Substitutions in a minibinder against a beta/gamma crystallin domain protein

A loop tyrosine, next to a patch of aromatic side chains on the neighbouring strands, marks the site examined here. The target is the beta/gamma crystallin 'Greek key' domain-containing protein of Polyangium jinanense, and the binder is a helical minibinder of 78 residues. All complexes are modelled, and the binding outcomes drawn from them are predictions, not measurements.

Target sequence: MKAGWMGLVACSALGFAAQAQAQTCAYMFQGVNFGGEVLEVQDGDQVPAMGSWNNRVSSVKVAEKCELYVFDAVSYLGEDNRLGAPEIPDLGPWKNRISSYYCICSPGRARD

Starting binder sequence: GEDEDDEDEEERSEFIARFAAMLDKAFESNRLSRSTQRRLFRLYLRFKRRLKEDREEGGEESFEYYRREFLEIVRAAQ

Computed backbone of the complex, before any changes:
Amino acid sequence: MKAGWMGLVACSALGFAAQAQAQTCAYMFQGVNFGGEVLEVQDGDQVPAMGSWNNRVSSVKVAEKCELYVFDAVSYLGEDNRLGAPEIPDLGPWKNRISSYYCICSPGRARD
Amino acid sequence: GEDEDDEDEEERSEFIARFAAMLDKAFESNRLSRSTQRRLFRLYLRFKRRLKEDREEGGEESFEYYRREFLEIVRAAQ
């Protein structure tokens, strides 16, 4: 009972693991209503081609103080849209159209 | 006419593609800070919006203006 929790709760250092990672900017989902496979998007991600995720995103969650720019062609071409709502359970006209994206977060006042 | 509108739209699309290629090349360099990359990307988005809203013939004047801004941002970041 004691081994796992104690080592982990000394995880006062646990916040350290988060320190090593880039800030999450958004989550992309293959299904509507945040279903199916998920792709984590980090702050500063510049993705000119989505590979197996091309034209397969149906819903997104965008982190506070972050903006997700999406495009319906590769290399940031075609129509663009800025997705800023915190949760979009159905991309509607943009469903299964995202072919490239750039996600950016403001250096936040999250610690304010 | 309508044929002229199609040709202008095609020309604007070509300028947008040229700008996107400049952006991709700058990002490949590994010499620009994330902050500079963000500035260049936002400049690209402003350029796209200008061409869509301005309806200028072909977009060449706008392209040259934004290209100059792009190069200045890159030069100043060195």

Residues belong to the binder unless labelled as target residues. At the start, helix 2 lays F41, Y44 and L45 across target Y76, the loop tyrosine, and the strand aromatics, target Y69, F71 and Y102. R34 and K48 flank this group with salt bridges to target D43 and D80, respectively, and R38 rests on target I104. Helix 1 places A20 against target L77 and F27 against target Q46. Each mutant is made from and compared with the reference, the best design up to that point.

Mutant 1. F41M+Y44H ranks about level with the starting design, which remains the reference. Methionine keeps the phenylalanine's contacts with target F71, Y76 and Y102 but not with target Y69. Histidine preserves the hydrogen bond to the backbone of target Y76 while giving up the packing against that residue. The retained interactions may be enough to hold helix 2 in place.

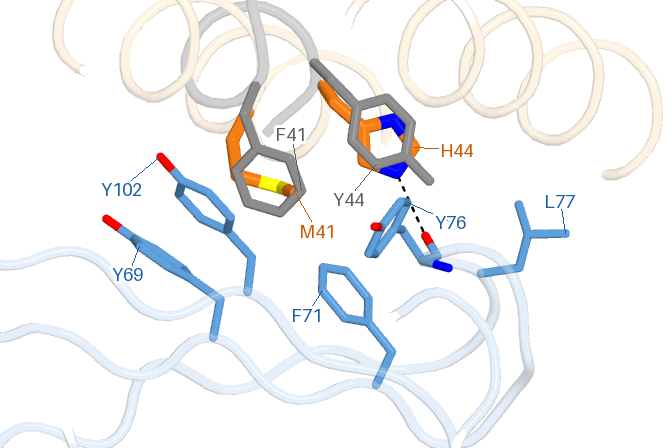
F41M+Y44H, with old side chains in gray, new ones in orange, and target Y69, F71, Y76, L77 and Y102 in blue. Here and below, any dashes link polar atoms that lie close in one sampled model; the text goes by what most predictions agree on, which may be fewer bonds.

Mutant 2. I16R is predicted to bind more weakly and is dropped. Isoleucine and arginine both only graze target L77 from helix 1, so the contacts do not explain the decline.

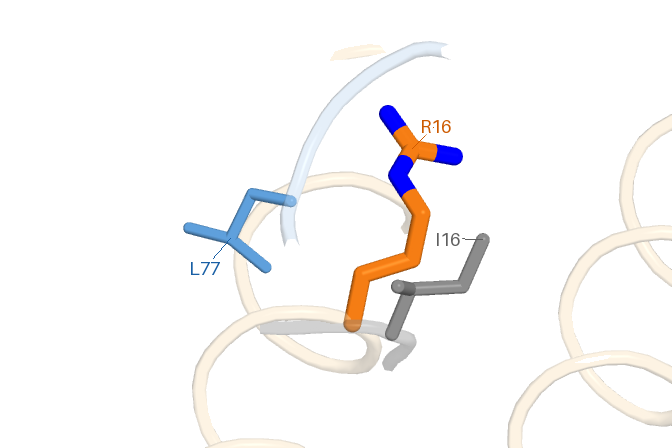
I16R beside target L77.

Mutant 3. R42M+L45D ranks far lower and is discarded. The mutant cannot be placed reliably on the target. In the reference, R42 merely brushes target E67 and I104, whereas L45 covers target Y69 and F71. Burying a carboxylate against those rings would cost it its hydration, a plausible cause, although the two helix 2 substitutions are not separated.

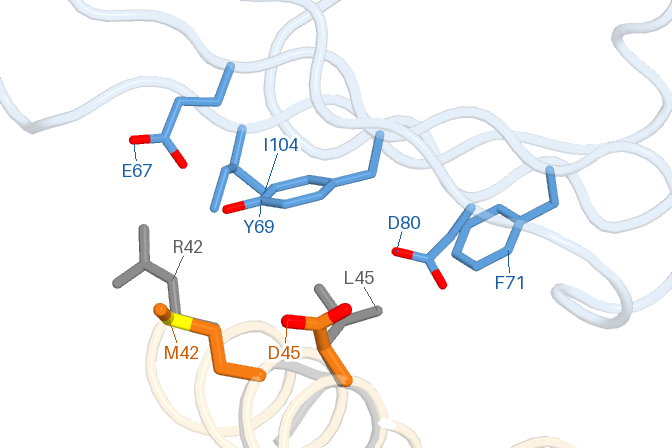
R42M+L45D, overlaid on the reference pose, with target E67, Y69, F71, D80 and I104.

Mutant 4. F41M+R42E is predicted to bind more tightly and becomes the reference. M41 meets the same aromatics as F41, target Y69, F71, Y76 and Y102, a setting that suits a flexible, nonpolar side chain. Where R42 makes only marginal contact, E42 forms a hydrogen bond to target Y69 and a salt bridge to target R82, despite lying near the like charge of target E67. These polar contacts may account for the gain, but neither substitution is tested alone.

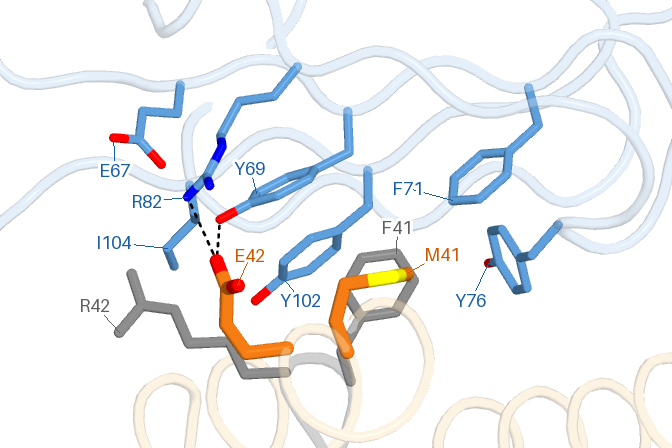
F41M+R42E among target E67, Y69, F71, Y76, R82 and Y102.

Mutant 5. With I16F, the modelled interaction gets much weaker, and I16 stays. Contact with target L77 remains marginal, but further along helix 1, D24 loses its packing against target Y76. Since arginine also fares poorly here, larger side chains may disturb how this helix sits.

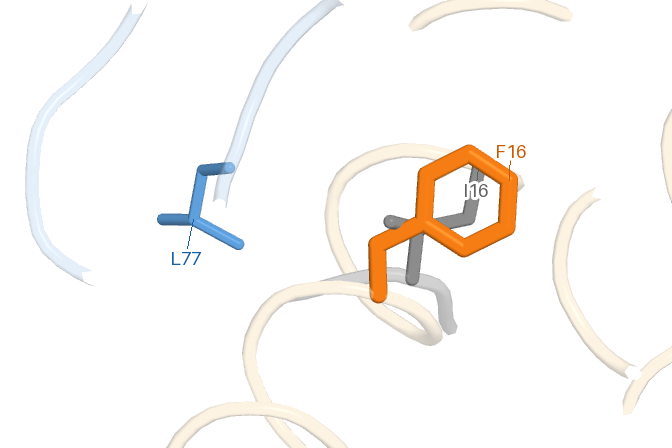
I16F near target L77.

Mutant 6. R34K outperforms the reference in silico and is carried forward. On helix 2, lysine keeps the salt bridge to target D43 and the packing against target D43 and I104, but lacks arginine's hydrogen bond to the target D43 backbone and its contact with target G44. One turn away, R38 gains a backbone hydrogen bond with target Y102. The slimmer cation may let the helix settle more favourably while preserving the charge pair.

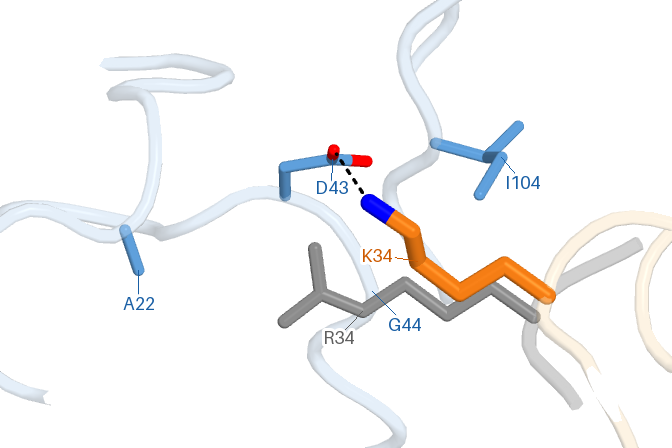
R34K with target A22, D43, G44 and I104.

Mutant 7. The predicted effect of A20K is strongly negative, so alanine is retained. Its methyl group on helix 1 sits against target L77, whereas the lysine mutant yields no dependable binding geometry. A long, charged side chain probably fits badly in this close, nonpolar contact.

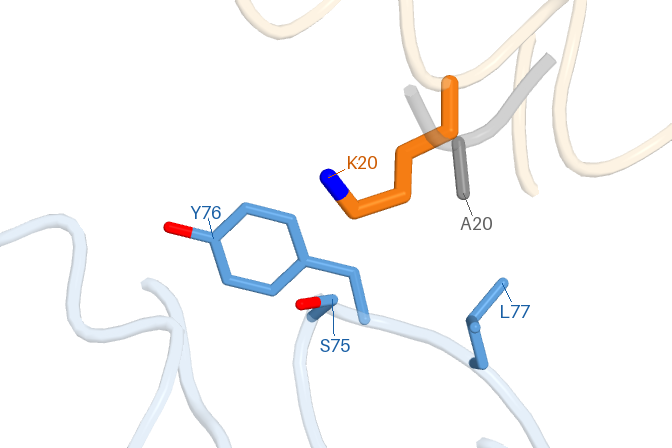
A20K beside target S75, Y76 and L77.

Mutant 8. A17M+L23W underperforms in silico by a wide margin and is set aside. In the reference, A17 scarcely reaches target L77 and L23 lies against target Y76; the mutant's position on the target is uncertain. Both substitutions add bulk to helix 1, and either could crowd the target loop.

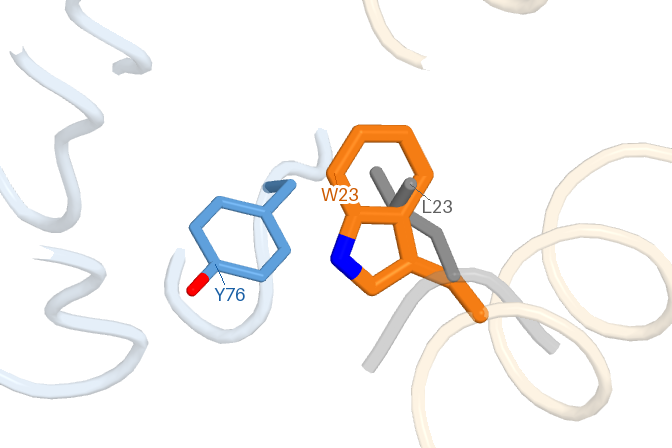
L23W, overlaid on the reference pose, with target Y76.

Mutant 9. K52R leaves the ranking essentially unchanged and is not adopted. On helix 2, a glancing contact between lysine and target E79 gives way to a salt bridge between arginine and target D80, while R38 loses its hydrogen bond to target S106. Gain and loss may cancel, or the bridge may add little because K48 already pairs with target D80.

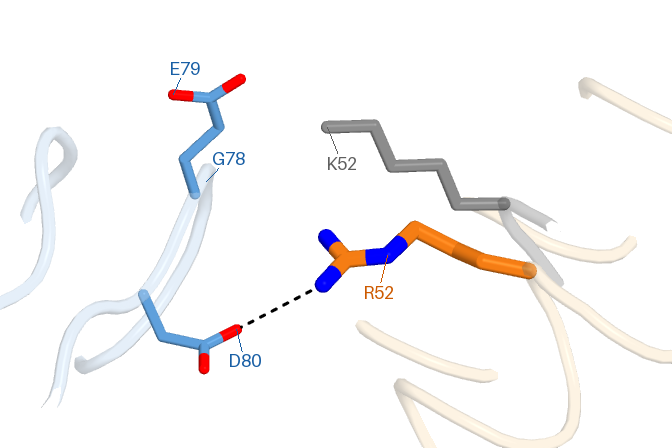
K52R near target G78, E79 and D80.

Mutant 10. The predicted effect of E57D is neutral, and the reference stands. Neither side chain makes lasting contact with the target from this loop position, and the substitution shortens the residue without altering its charge.

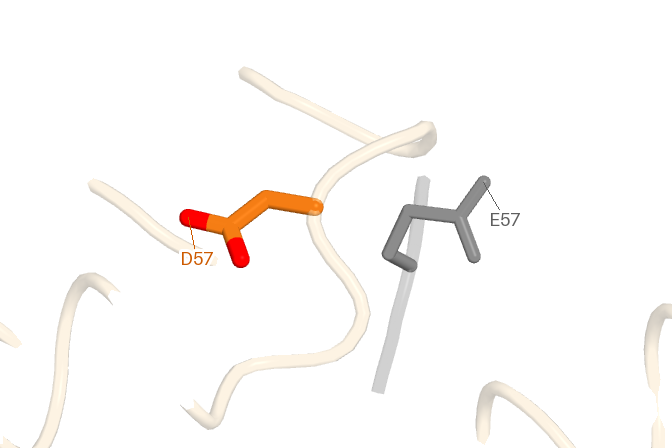
E57D, with no target residue close enough to be drawn.

Mutant 11. F15Y+E72R ranks lower and is not kept. Position 15 on helix 1 and position 72 on helix 3 have no persistent target contact before or after, so the interface offers no explanation. The added hydroxyl or the charge reversal might act through the binder's own fold.

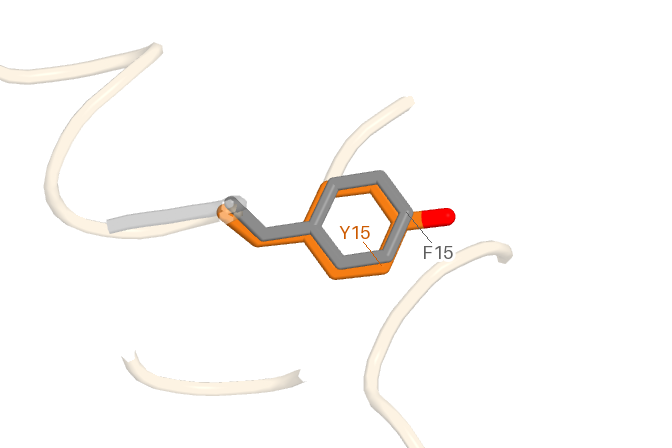
F15Y, with no target residue near enough to appear.

Mutant 12. F27Q+E42A is predicted to bind much more weakly and is rejected. F27 packs against target Q46, Y76 and Y102. Glutamine keeps only the first of these packing contacts, while adding hydrogen bonds to the target Q46 backbone and to target Y76. A42 escapes the like charge of target E67 but forfeits the hydrogen bond to target Y69. Elsewhere, D24 trades its packing against target Y76 for a hydrogen bond to target S75, and Q37 and R38 lose hydrogen bonds with target Q46 and Y102, respectively. The new polar contacts apparently cannot offset these losses, though each substitution's share is unknown.

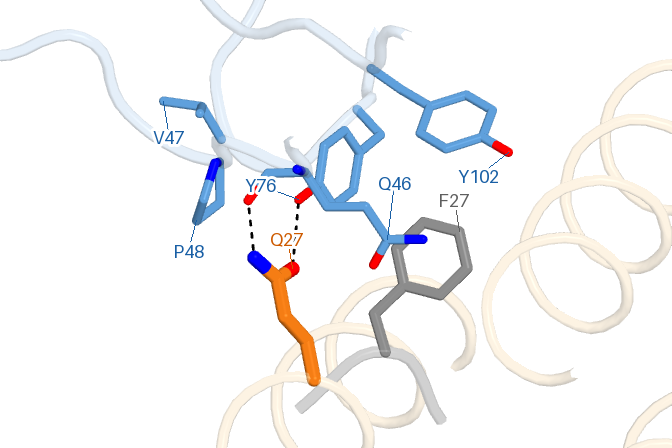
F27Q among target Q46, V47, P48, Y76 and Y102.

Mutant 13. Y44F makes the modelled interaction far weaker, and tyrosine stays. Phenylalanine still lies against target Y76 but cannot hydrogen-bond to its backbone. Because only the hydroxyl is removed, this bond appears to be an important anchor to the target loop. Mutant 1 is consistent with that reading, as its histidine keeps the bond and the ranking holds.

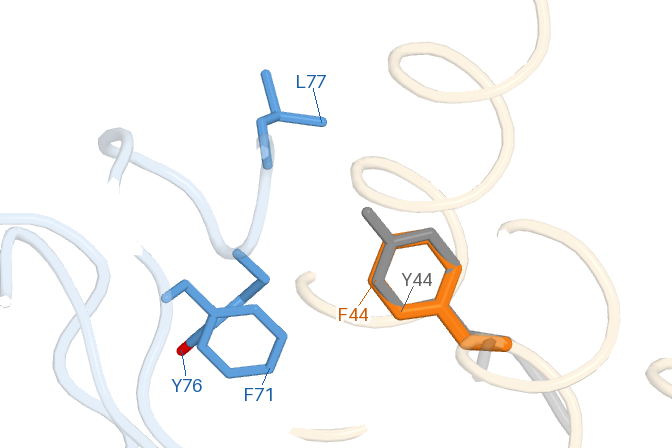
Y44F with target F71, Y76 and L77.

Mutant 14. A17G+L45K ranks far below the reference and is discarded. L45 contacts target Y69, F71 and D80 in the reference, but no reliable complex emerges for the mutant, even though lysine could in principle pair with target D80. Together with mutant 3, this suggests that the aromatic patch disfavours either charge at position 45. Both mutants carry a second substitution, however, and glycine may itself destabilize helix 1.

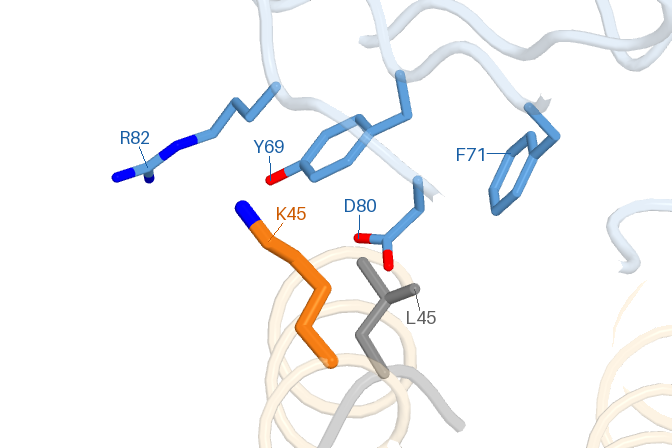
L45K with target Y69, F71, D80 and R82.

Mutant 15. For A20Q+R38F the predicted effect is large and negative, and neither substitution is kept. Q20 still touches target L77 and adds packing and a backbone hydrogen bond with target S75, yet L23, D24 and F27 all lose their packing against target Y76. F38 lies against target Y69 and I104, but lacks arginine's salt bridge to target E67 and hydrogen bonds with target Y102 and S106. A longer residue at position 20 may lever helix 1 off the loop tyrosine, in keeping with mutant 7, and the lost arginine contacts may also contribute.

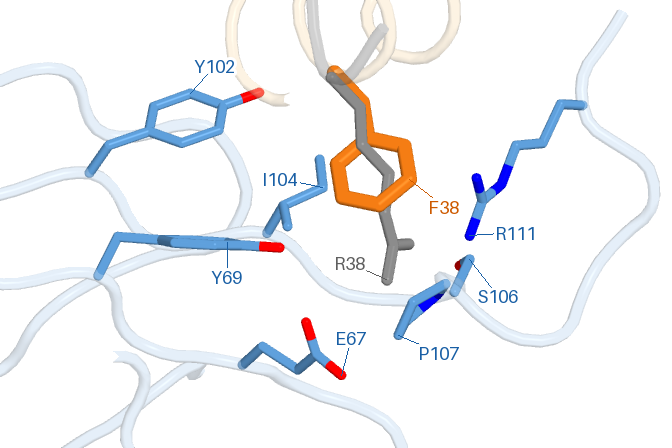
R38F among target E67, Y69, Y102, I104 and S106.

Mutant 16. With D24I+Q37T the modelled interaction gets stronger, and this mutant becomes the reference. D24 packs against target Y76 only, whereas isoleucine covers target S75 as well. On helix 2, the hydrogen bond from Q37 to target Q46 is replaced by one from T37 to target Y102, along with packing against that tyrosine. A nonpolar partner for one ring and a compact hydroxyl partner for the other could each help; their effects are not separated.

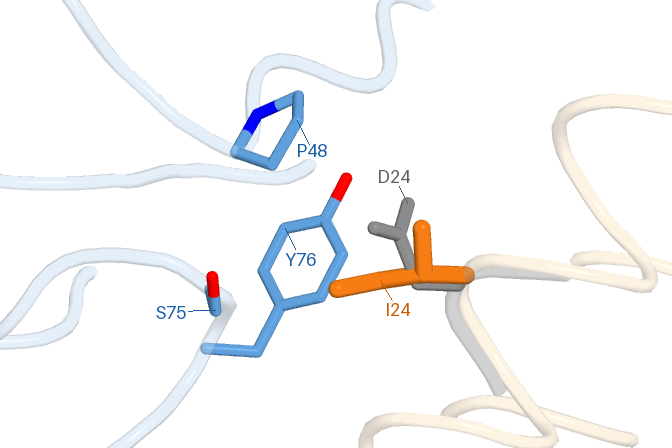
D24I beside target P48, S75 and Y76.

Mutant 17. F27L underperforms in silico, so phenylalanine is retained. Leucine keeps contact with target Q46 and Y76 but does not reach target Y102, and T37 also stops packing against that residue. As in mutant 12, a smaller, nonaromatic side chain seems unable to span the two target tyrosines.

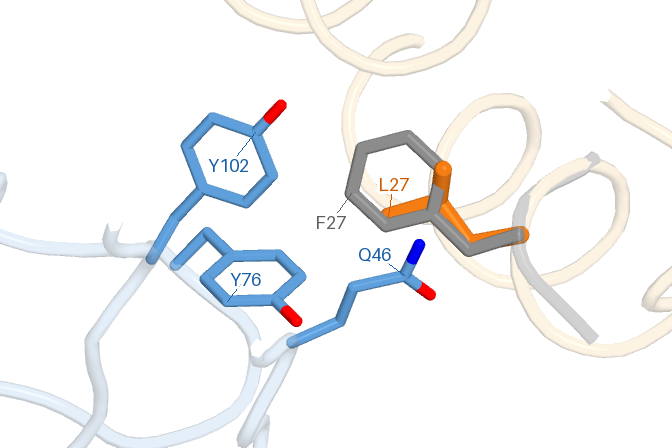
F27L with target Q46, Y76 and Y102.

Mutant 18. M41V+K48H is predicted to bind far more weakly and is dropped. Its placement is too uncertain to assign contacts. In the reference, M41 nestles among target F71, Y76 and Y102, and K48 engages the backbone of target G78 and the carboxylate of target D80. Valine is shorter than methionine and less suited to a helix, while histidine is shorter than lysine and mostly uncharged, so either could be responsible.

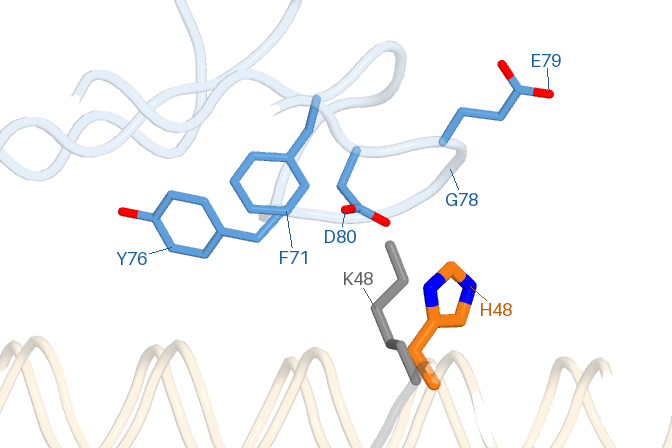
K48H near target F71, Y76, G78, E79 and D80.

Mutant 19. K25D ranks about the same as the reference and is not carried forward. Neither residue at this helix 1 position steadily engages the target. K52 gains a salt bridge to target E79, but, as in mutant 9, an extra charge pair from that position comes with no clear predicted benefit.

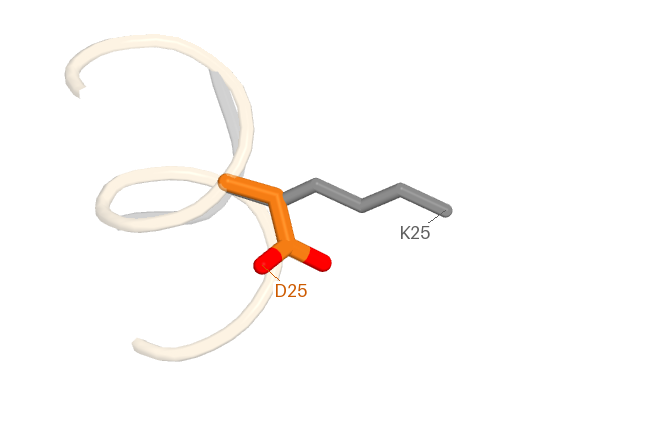
K25D, with no target residue within drawing range.

The best design overall is mutant 16, which carries D24I+R34K+Q37T+F41M+R42E. It ranks far higher than the starting design, and its interface is modelled with confidence.

Final binder sequence: GEDEDDEDEEERSEFIARFAAMLIKAFESNRLSKSTTRRLMELYLRFKRRLKEDREEGGEESFEYYRREFLEIVRAAQ

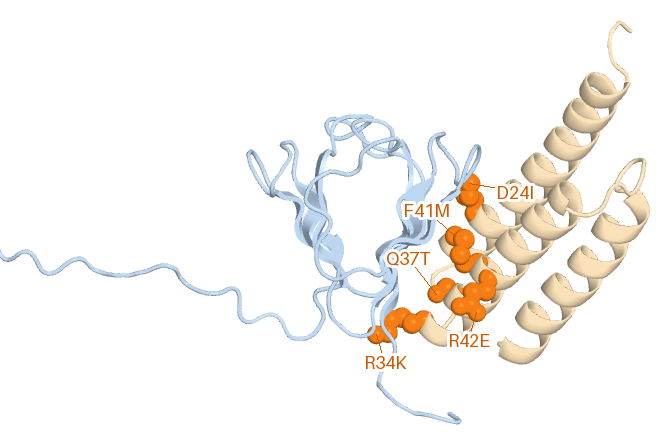
The whole final complex, with the target in pale blue, the binder in pale orange and side chains that differ from the start as orange spheres.

The predictions favour a binder that surrounds target Y76 and covers target Y69, F71 and Y102 with largely nonpolar side chains. On helix 1, this means a small residue at position 20 against target L77, aliphatic residues at 23 and 24, and a phenylalanine at 27 that reaches both target Y76 and Y102. On helix 2, it means methionine or phenylalanine at 41, leucine at 45 and, as a single substitution indicates, a side chain at 44 that can hydrogen-bond to the target Y76 backbone.

Around this core, the favoured design places cations at 34, 38 and 48, opposite target D43, E67 and D80, with lysine preferred to arginine at 34. T37 and E42 supply hydrogen bonds to target Y102 and Y69, although each is assessed only alongside another substitution. The predictions disfavour enlarging residues 16 or 20, removing the ring at 27 and removing the hydrogen-bonding group at 44. Evidence from double mutants also argues against charge at 45, added bulk at 17 and 23 together, and shortening 41 and 48 together. Extra salt bridges from position 52 bring no evident gain in predicted binding.